The target is an HMA domain-containing protein from Chitinophagaceae.

Target sequence: MFIFMNNIKLPTYIKRDLRVLVFKTNLVSAKDVHRISPLMGDTPGILRWNVDEHDIDNVLRIETSWLLPGDIIRVLTNAGYLCEELPD

Starting minibinder sequence: SKEITEEFMRKVRNFFLEELKKIDPEIAEESERILEEKGFGKGEVKSAKELYDAQVDILFEIEDADPSLRERAEKIMRKMFDMFLEYKAALAQ

Predicted starting complex, target first:
Amino acid sequence: MFIFMNNIKLPTYIKRDLRVLVFKTNLVSAKDVHRISPLMGDTPGILRWNVDEHDIDNVLRIETSWLLPGDIIRVLTNAGYLCEELPD
Amino acid sequence: SKEITEEFMRKVRNFFLEELKKIDPEIAEESERILEEKGFGKGEVKSAKELYDAQVDILFEIEDADPSLRERAEKIMRKMFDMFLEYKAALAQ
């Protein structure tokens, strides 16, 4: 019957490993940040994001439960931006 | 273009349902019903991202119900993301 699918409605709050991904970028201005905002909002898997445009590295911070750093790098580089994973 | 978007939505939906059928035909049938109830059979007001998000939600529900399927669900999600990036690249041309 449908009991299997009905039973899975409750555990929506079981946390997957929430990860923070950080990247060095060339998003140097508020205009760059505004320009990427639709791209960030249209990308599946991004739960929260921000850019510290005052940091010398213009750090892009991504919260996700399943995206890999290479995914974000592909998204930004396909849009014409530099994007390099920051270690640690 | 609408044609690129409609082709992507058709391809990613078909891929998703065929992969679920390999896991369990009853899961695939229920998942197809859920997508149709949400308007993803032929919805003019729905977007590619909305379809993608609905399919990811279903994958999470499947994994929550049966954690042994986590690795297979992740593989499906990974391929759907690759298809999404190809779609975005096609739109940019």
């Amino acid at each position: 019957m449908f009991i299997f699918m009905n039973n899975i409605k409750l555990p929506t709050y079981i946390k997957r490993d929430l990860r923070v991904l950080v990247f060095k970028t060339n998003l140097v201005s508020a205009k760059d940040v505004h320009r990427i905002s639709p791209l960030m909002g249209d990308t599946p898997g991004i739960l929260r994001w921000n850019v510290d445009e005052h940091d010398i590295d213009n750090v892009l911070r991504i919260e996700t439960s399943w995206l890999l750093p290479g995914d974000i790098i592909r998204v930004l580089t396909n849009a014409g931006y530099l994007c390099e994973e920051l270690p640690d | 273009s609408k044609e690129i978007t409609e082709e992507f939505m058709r391809k990613v939906r078909n891929f998703f349902l065929e992969e679920l059928k390999k896991i369990d035909p009853e899961i695939a049938e229920e998942s197809e019903r859920i997508l149709e109830e949400k308007g993803f059979g032929k919805g003019e007001v729905k977007s590619a991202k909305e379809l993608y998000d609905a399919q990811v939600d279903i994958l999470f529900e499947i994994e929550d119900a049966d954690p042994s399927l986590r690795e297979r669900a992740e593989k499906i999600m990974r391929k759907m993301f690759d298809m999404f990036l190809e779609y975005k690249a096609a739109l940019a041309q």

All structures here are computed, and every statement about binding is inferred from them rather than measured.

## D82L and L85I

The first mutant changes two residues on binder helix 4. Asp82 forms a salt bridge with target Arg74, and Leu85 rests against the same arginine. Under D82L and L85I, predicted affinity drops sharply. The mutant has no reliably modelled bound position, and the starting design remains the parent sequence. Losing the charge pair is a plausible cause, but this mutant cannot separate the two mutations.

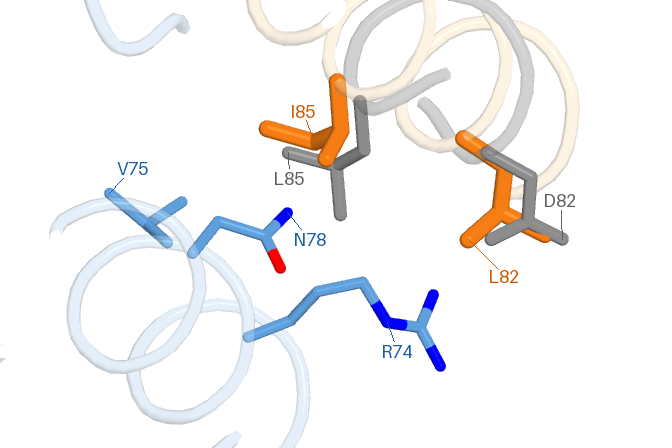
D82L and L85I beside target Arg74, Val75 and Asn78, with old side chains gray, new ones orange and target residues blue. Only one of the repeated predictions is pictured each time, with dashes for its possible hydrogen bonds; the discussion ignores those that don't recur across predictions.

## F81R

Binder Phe81, on helix 4, nestles against target Thr43, Trp66, Leu67 and Asp71. For F81R, the computed verdict is strongly unfavorable. No convincing complex emerges, probably because this largely nonpolar patch suits an aromatic ring better than a charge that is costly to bury. Phe81 stays.

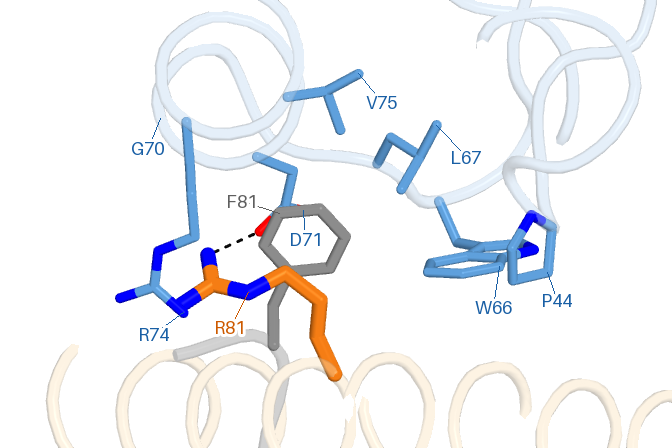
F81R among target residues including Trp66, Leu67 and Asp71.

## D53E and M77Y

Binder Asp53, on helix 3, only grazes target Pro44, while Met77, on helix 4, lies against target Trp66. The bottom line on D53E with M77Y is improved predicted binding, and both enter the parent sequence. Glu53 brushes target Pro44 and Gly45, Tyr77 keeps the Trp66 contact, and binder Lys49 gains a hydrogen bond to the backbone of target Gly41. Longer reach at 53 or aromatic packing at 77 could help, though neither is tested alone.

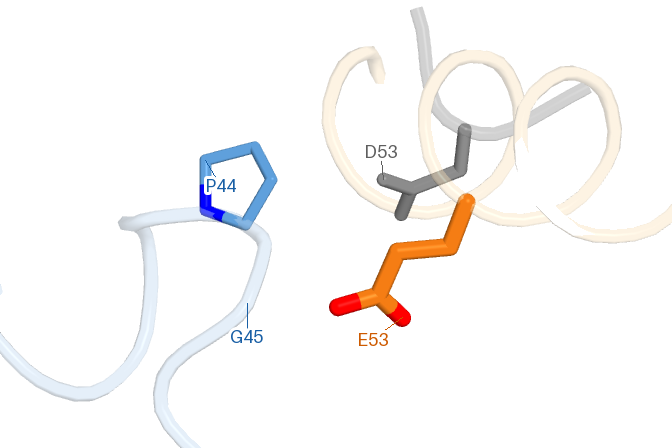
D53E beside target Pro44 and Gly45.

## L85I

Binder Leu85, which leans on target Arg74, now becomes isoleucine with Asp82 left intact. The L85I mutant is predicted to bind more strongly than the parent sequence, and replaces it. Ile85 touches both Arg74 and Val75 of the target. Binder Phe81 also reaches Val75, and binder Glu61 meets target Phe4. Branching closer to the backbone may fit this target helix better, and the result points to D82L as the likely liability in the first mutant.

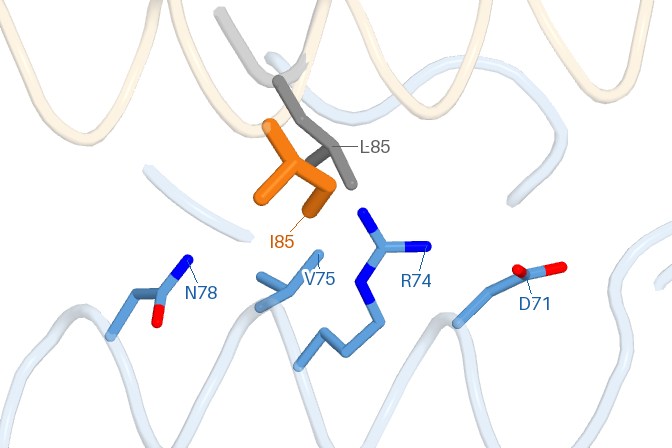
L85I with target Asp71, Arg74, Val75 and Asn78.

## D64W

In the parent sequence, Asp64 on helix 3 forms salt bridges with Lys15 and Arg16 in a target loop. Under D64W, modelled affinity falls steeply. The tryptophan contacts target Ile3 and Ile14 instead, and this nonpolar packing apparently cannot replace the charge pairing. Asp64 is retained.

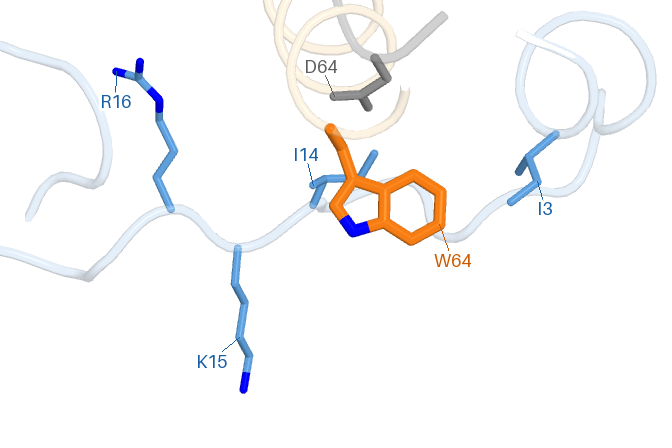
D64W with target Ile3, Ile14, Lys15 and Arg16.

## E61Q

Binder Glu61, on helix 3, touches target Phe4 and forms a salt bridge with target Lys9. E61Q removes the charge at similar size, and the predicted verdict is neutral. Gln61 settles against target Pro11, suggesting that the salt bridge adds little or that the new contact offsets its loss. The mutation is not carried forward.

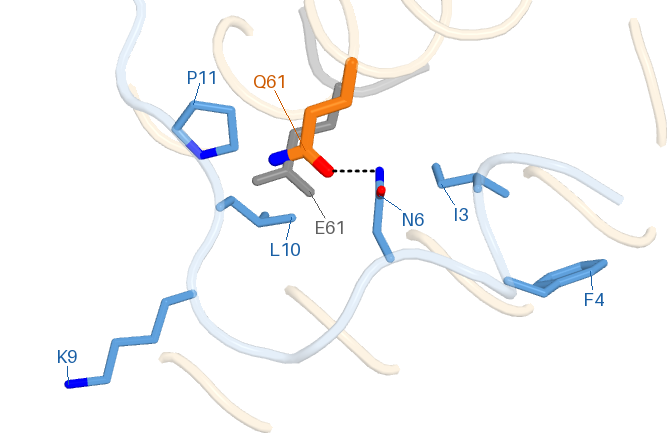
E61Q near target residues including Phe4, Lys9 and Pro11.

## K88E

Binder Lys88, on helix 4, pairs with target Asp42, and K88E reverses its charge. The bottom line is much poorer predicted binding, so lysine stays. Glu88 makes only glancing contact with target Leu39 and Asp42, while target Phe4 trades binder Glu61 for Ile27. Repulsion between the new acid and Asp42 is the likely problem.

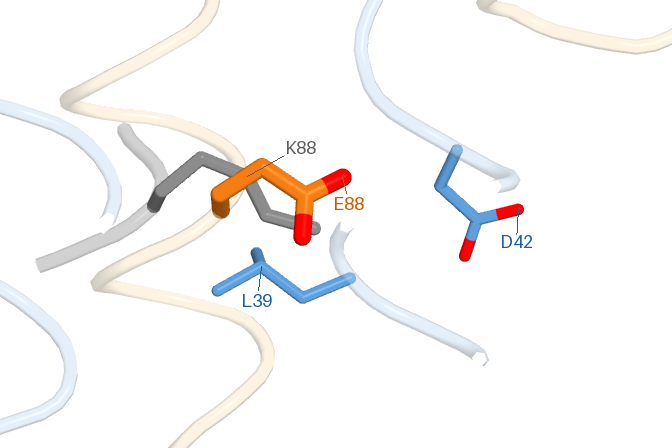
K88E beside target Leu39 and Asp42.

## E53W and D82W

In the current parent sequence, Glu53 lies against target Pro44 and hydrogen bonds to the backbone of target Gly45, while Asp82 pairs with target Arg74. With E53W and D82W, the mutant is expected to bind far less strongly, and it is set aside. The binder shifts: Trp53 meets target Pro11 and Pro44, and Trp82 meets target Asp71, Arg74 and Val75. Among other rearrangements, binder Lys49 exchanges its hydrogen bond to target Gly41 for a salt bridge with Asp42. Added bulk or lost polar bonds at either position could be responsible.

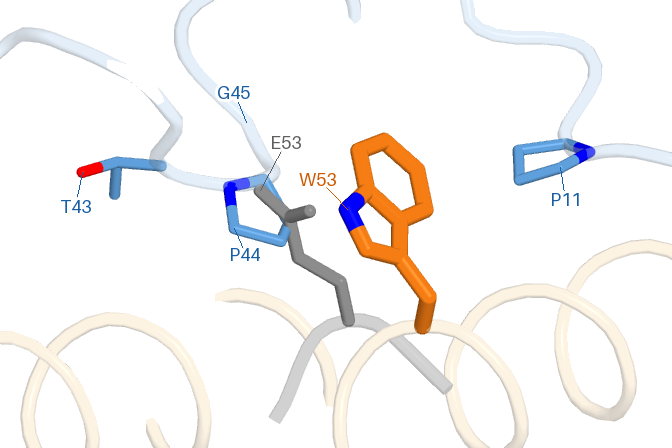
E53W with target Pro11, Thr43, Pro44 and Gly45.

## A65V

Binder Ala65, on helix 3, just reaches target Met1 and Phe2. Under A65V, predicted affinity holds about steady. The larger valine makes fuller contact with Phe2, but packing against a possibly mobile chain end seems to be worth little. The parent sequence keeps alanine.

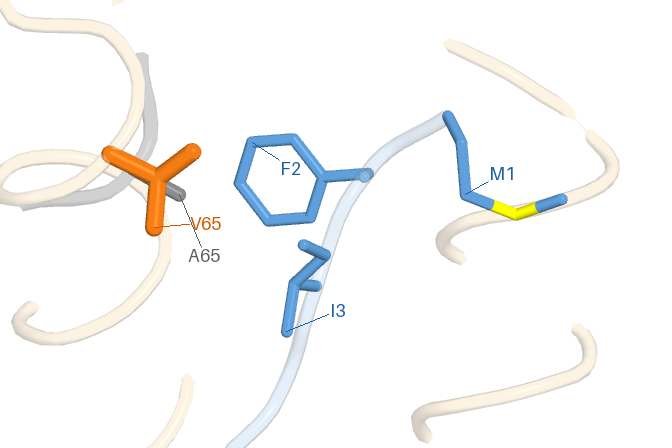
A65V beside target Met1, Phe2 and Ile3.

## F60D and I85V

Phe60, on binder helix 3, contacts target Thr12, Arg16 and Trp66, and binder Ile85 contacts target Arg74 and Val75. For F60D with I85V, the computed verdict is heavily unfavorable, and neither is kept. The binder cannot be placed with confidence. Swapping a broad ring for a small acid seems more disruptive than trimming a methyl group, although the two effects are not separated.

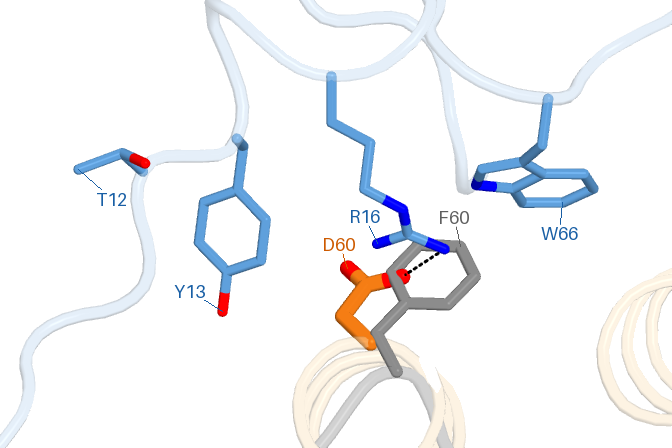
F60D with target Thr12, Tyr13, Arg16 and Trp66.

## K49L and A65L

On binder helix 3, Lys49 hydrogen bonds to the backbone of target Gly41 and lies along Asp42 and Pro44, while Ala65 skims target Met1 and Phe2. The bottom line on K49L with A65L is far weaker modelled binding, leaving the parent sequence unchanged. Leu49 keeps the packing but cannot make the hydrogen bond, and Leu65 meets target Phe4. Binder Glu53 loses target Pro44 and Gly45, and binder Val56 loses target Trp66. The missing backbone bonds may explain the drop, though either mutation could contribute.

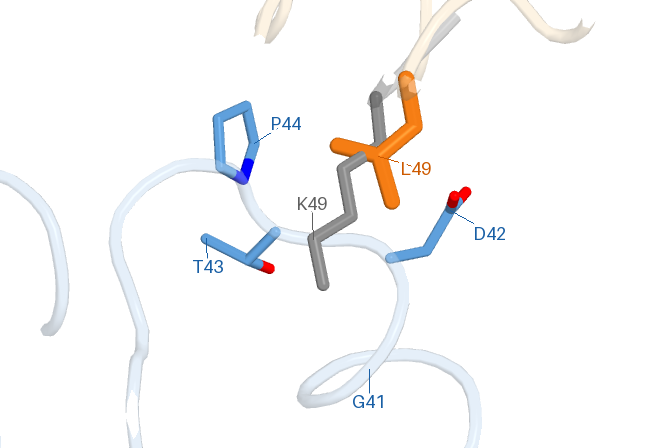
K49L with target Gly41, Asp42, Thr43 and Pro44.

## E53H

This mutation alters only binder Glu53, the partner of target Pro44 and the Gly45 backbone. The E53H mutant is predicted to bind much less strongly than the parent sequence. It yields no dependable complex, perhaps because the histidine ring cannot reproduce the reach and hydrogen bond geometry of a flexible carboxylate side chain. Glu53 stays.

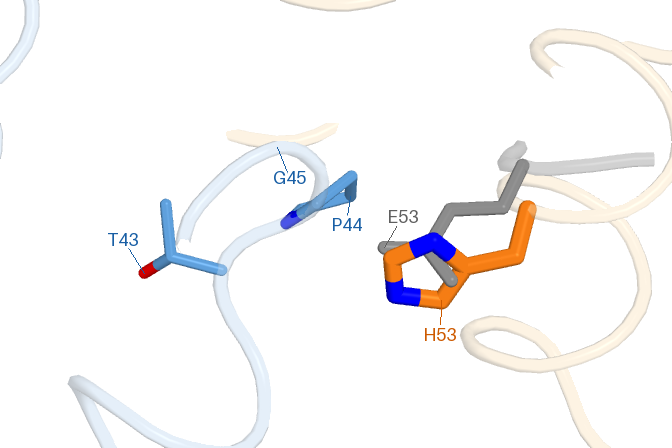
E53H beside target Thr43, Pro44 and Gly45.

## K88L

Binder Lys88, salt bridged to target Asp42, now becomes nonpolar. Under K88L, computed affinity is about the same, and the parent sequence keeps lysine. Leu88 finds target Leu39 and Val75, while binder Tyr77 and Phe81 lose target Trp66 and binder Glu61 loses target Phe4. New hydrophobic packing may balance the losses. The salt bridge thus looks replaceable, which supports repulsion as the trouble with K88E.

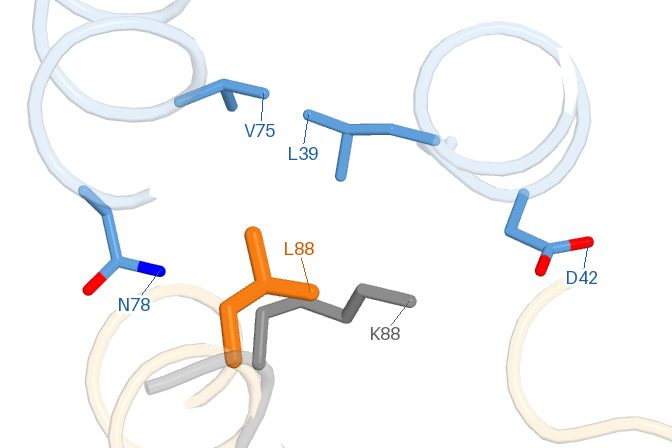
K88L with target Leu39, Asp42, Val75 and Asn78.

## D82I

Here binder Asp82, the charge partner of target Arg74, is mutated alone. For D82I, the predicted verdict is strongly unfavorable, so aspartate is retained. Ile82 still touches Arg74, but the binder shifts and its Glu53 loses the hydrogen bond to target Gly45. Every mutant lacking Asp82 has fared badly, suggesting that this salt bridge helps hold the binder in register.

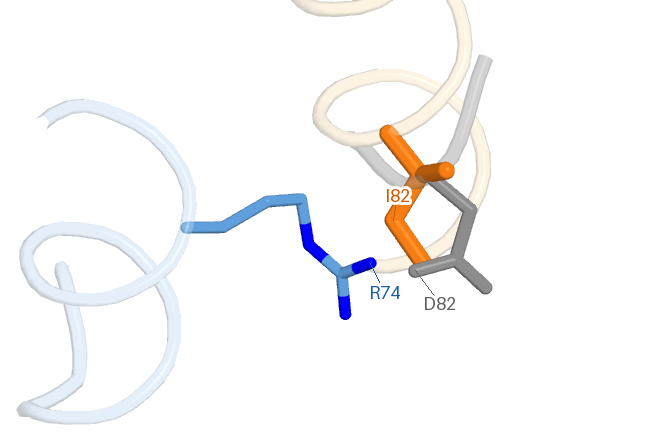
D82I beside target Arg74.

## R78Q

Binder Arg78, on helix 4, lies against target Leu68 and forms a salt bridge with target Asp71. The bottom line on R78Q is a large loss of predicted binding. No trustworthy bound arrangement is found, plausibly because the shorter, neutral glutamine gives up both the charge pair and some packing. Arg78 stays.

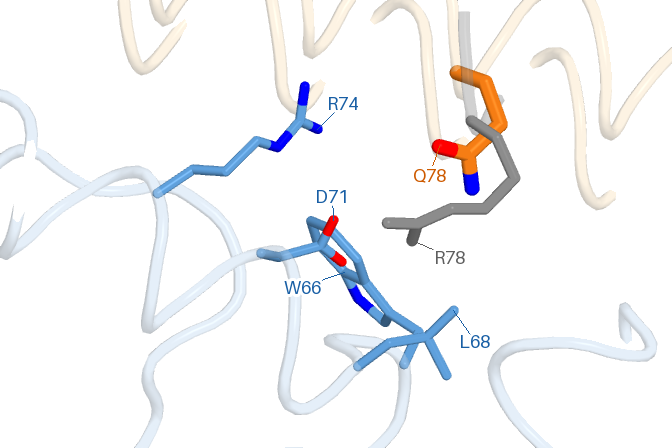
R78Q with target Trp66, Leu68, Asp71 and Arg74.

## F84Y

Binder Phe84, on helix 4, covers target Thr43 and Pro44, and F84Y adds a hydroxyl to its ring. The mutant is expected to bind far more weakly than the parent sequence and is dropped. Its placement is too uncertain for contacts to explain why. The hydroxyl may lack room or a hydrogen bond partner against this loop.

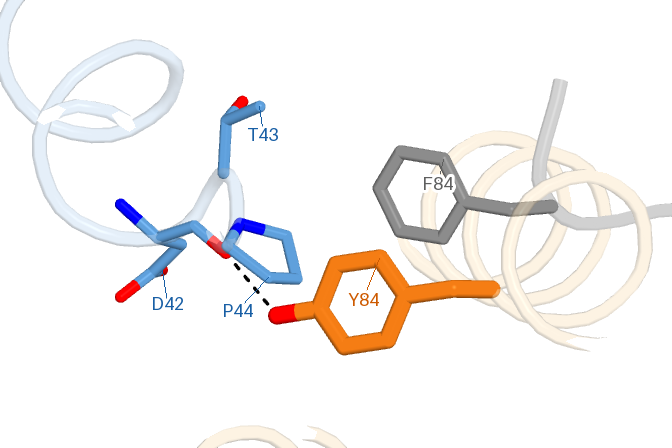
F84Y beside target Asp42, Thr43 and Pro44.

## Y52V

Binder Tyr52, on helix 3, touches target Pro44 and Trp66. Under Y52V, predicted affinity goes up, and the mutation joins the parent sequence. Val52 touches only Pro44, while binder Lys49 gains target Thr43 and binder Phe81 trades target Val75 for Pro44. Binder Ile85 loses its contacts with target Arg74 and Val75. The smaller side chain may let its neighbors settle more closely around the Pro44 loop.

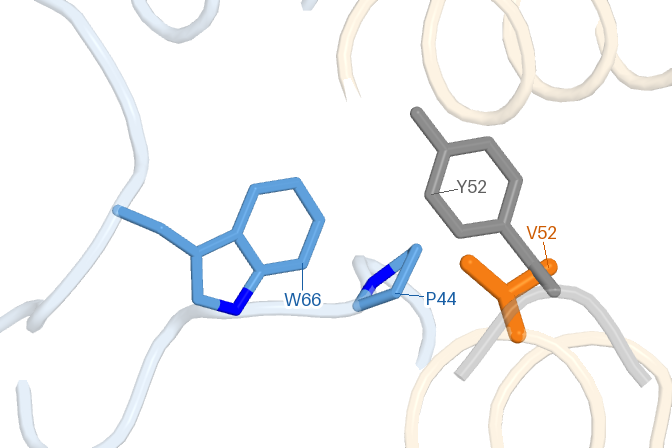
Y52V with target Pro44 and Trp66.

## What the predictions favor

The best design carries Y52V, D53E, M77Y and L85I, and is predicted to bind far better than the start, with a confidently modelled interface.

Final sequence: SKEITEEFMRKVRNFFLEELKKIDPEIAEESERILEEKGFGKGEVKSAKELVEAQVDILFEIEDADPSLRERAEKIYRKMFDMFIEYKAALAQ

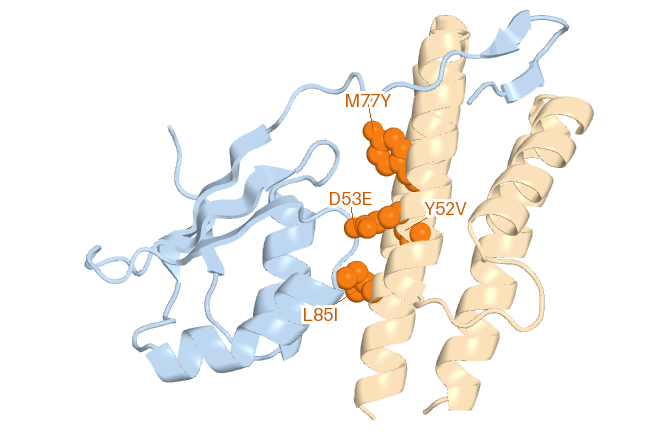
The final complex, with the target pale blue, the binder pale orange and side chains that differ from the start as orange spheres.

The predictions favor a nonpolar center on binder helices 3 and 4. Val56, Phe60, Tyr77 and Phe81 gather around target Trp66, while Val52, Phe81 and Phe84 cover target Pro44. Phenylalanine is preferred at 81, 84 and probably 60, and a compact valine at 52. Isoleucine outperforms leucine at 85, though its contacts do not persist in the final model.

Around that center, the models favor matched polar partners: binder Glu63 and Asp64 for target Arg16, binder Arg78 for target Asp71, and binder Asp82 for target Arg74. Binder Lys49 and Glu53 supply long side chains that hydrogen bond to the target backbone at Gly41 and Gly45. Binder position 88 accepts lysine or leucine, and 61 and 65 tolerate modest changes.

The predictions argue against charge in the aromatic center, a hydroxyl on binder Phe84, an acid facing target Asp42, rings at binder position 53, and giving up the salt bridges at binder positions 64, 78 and 82.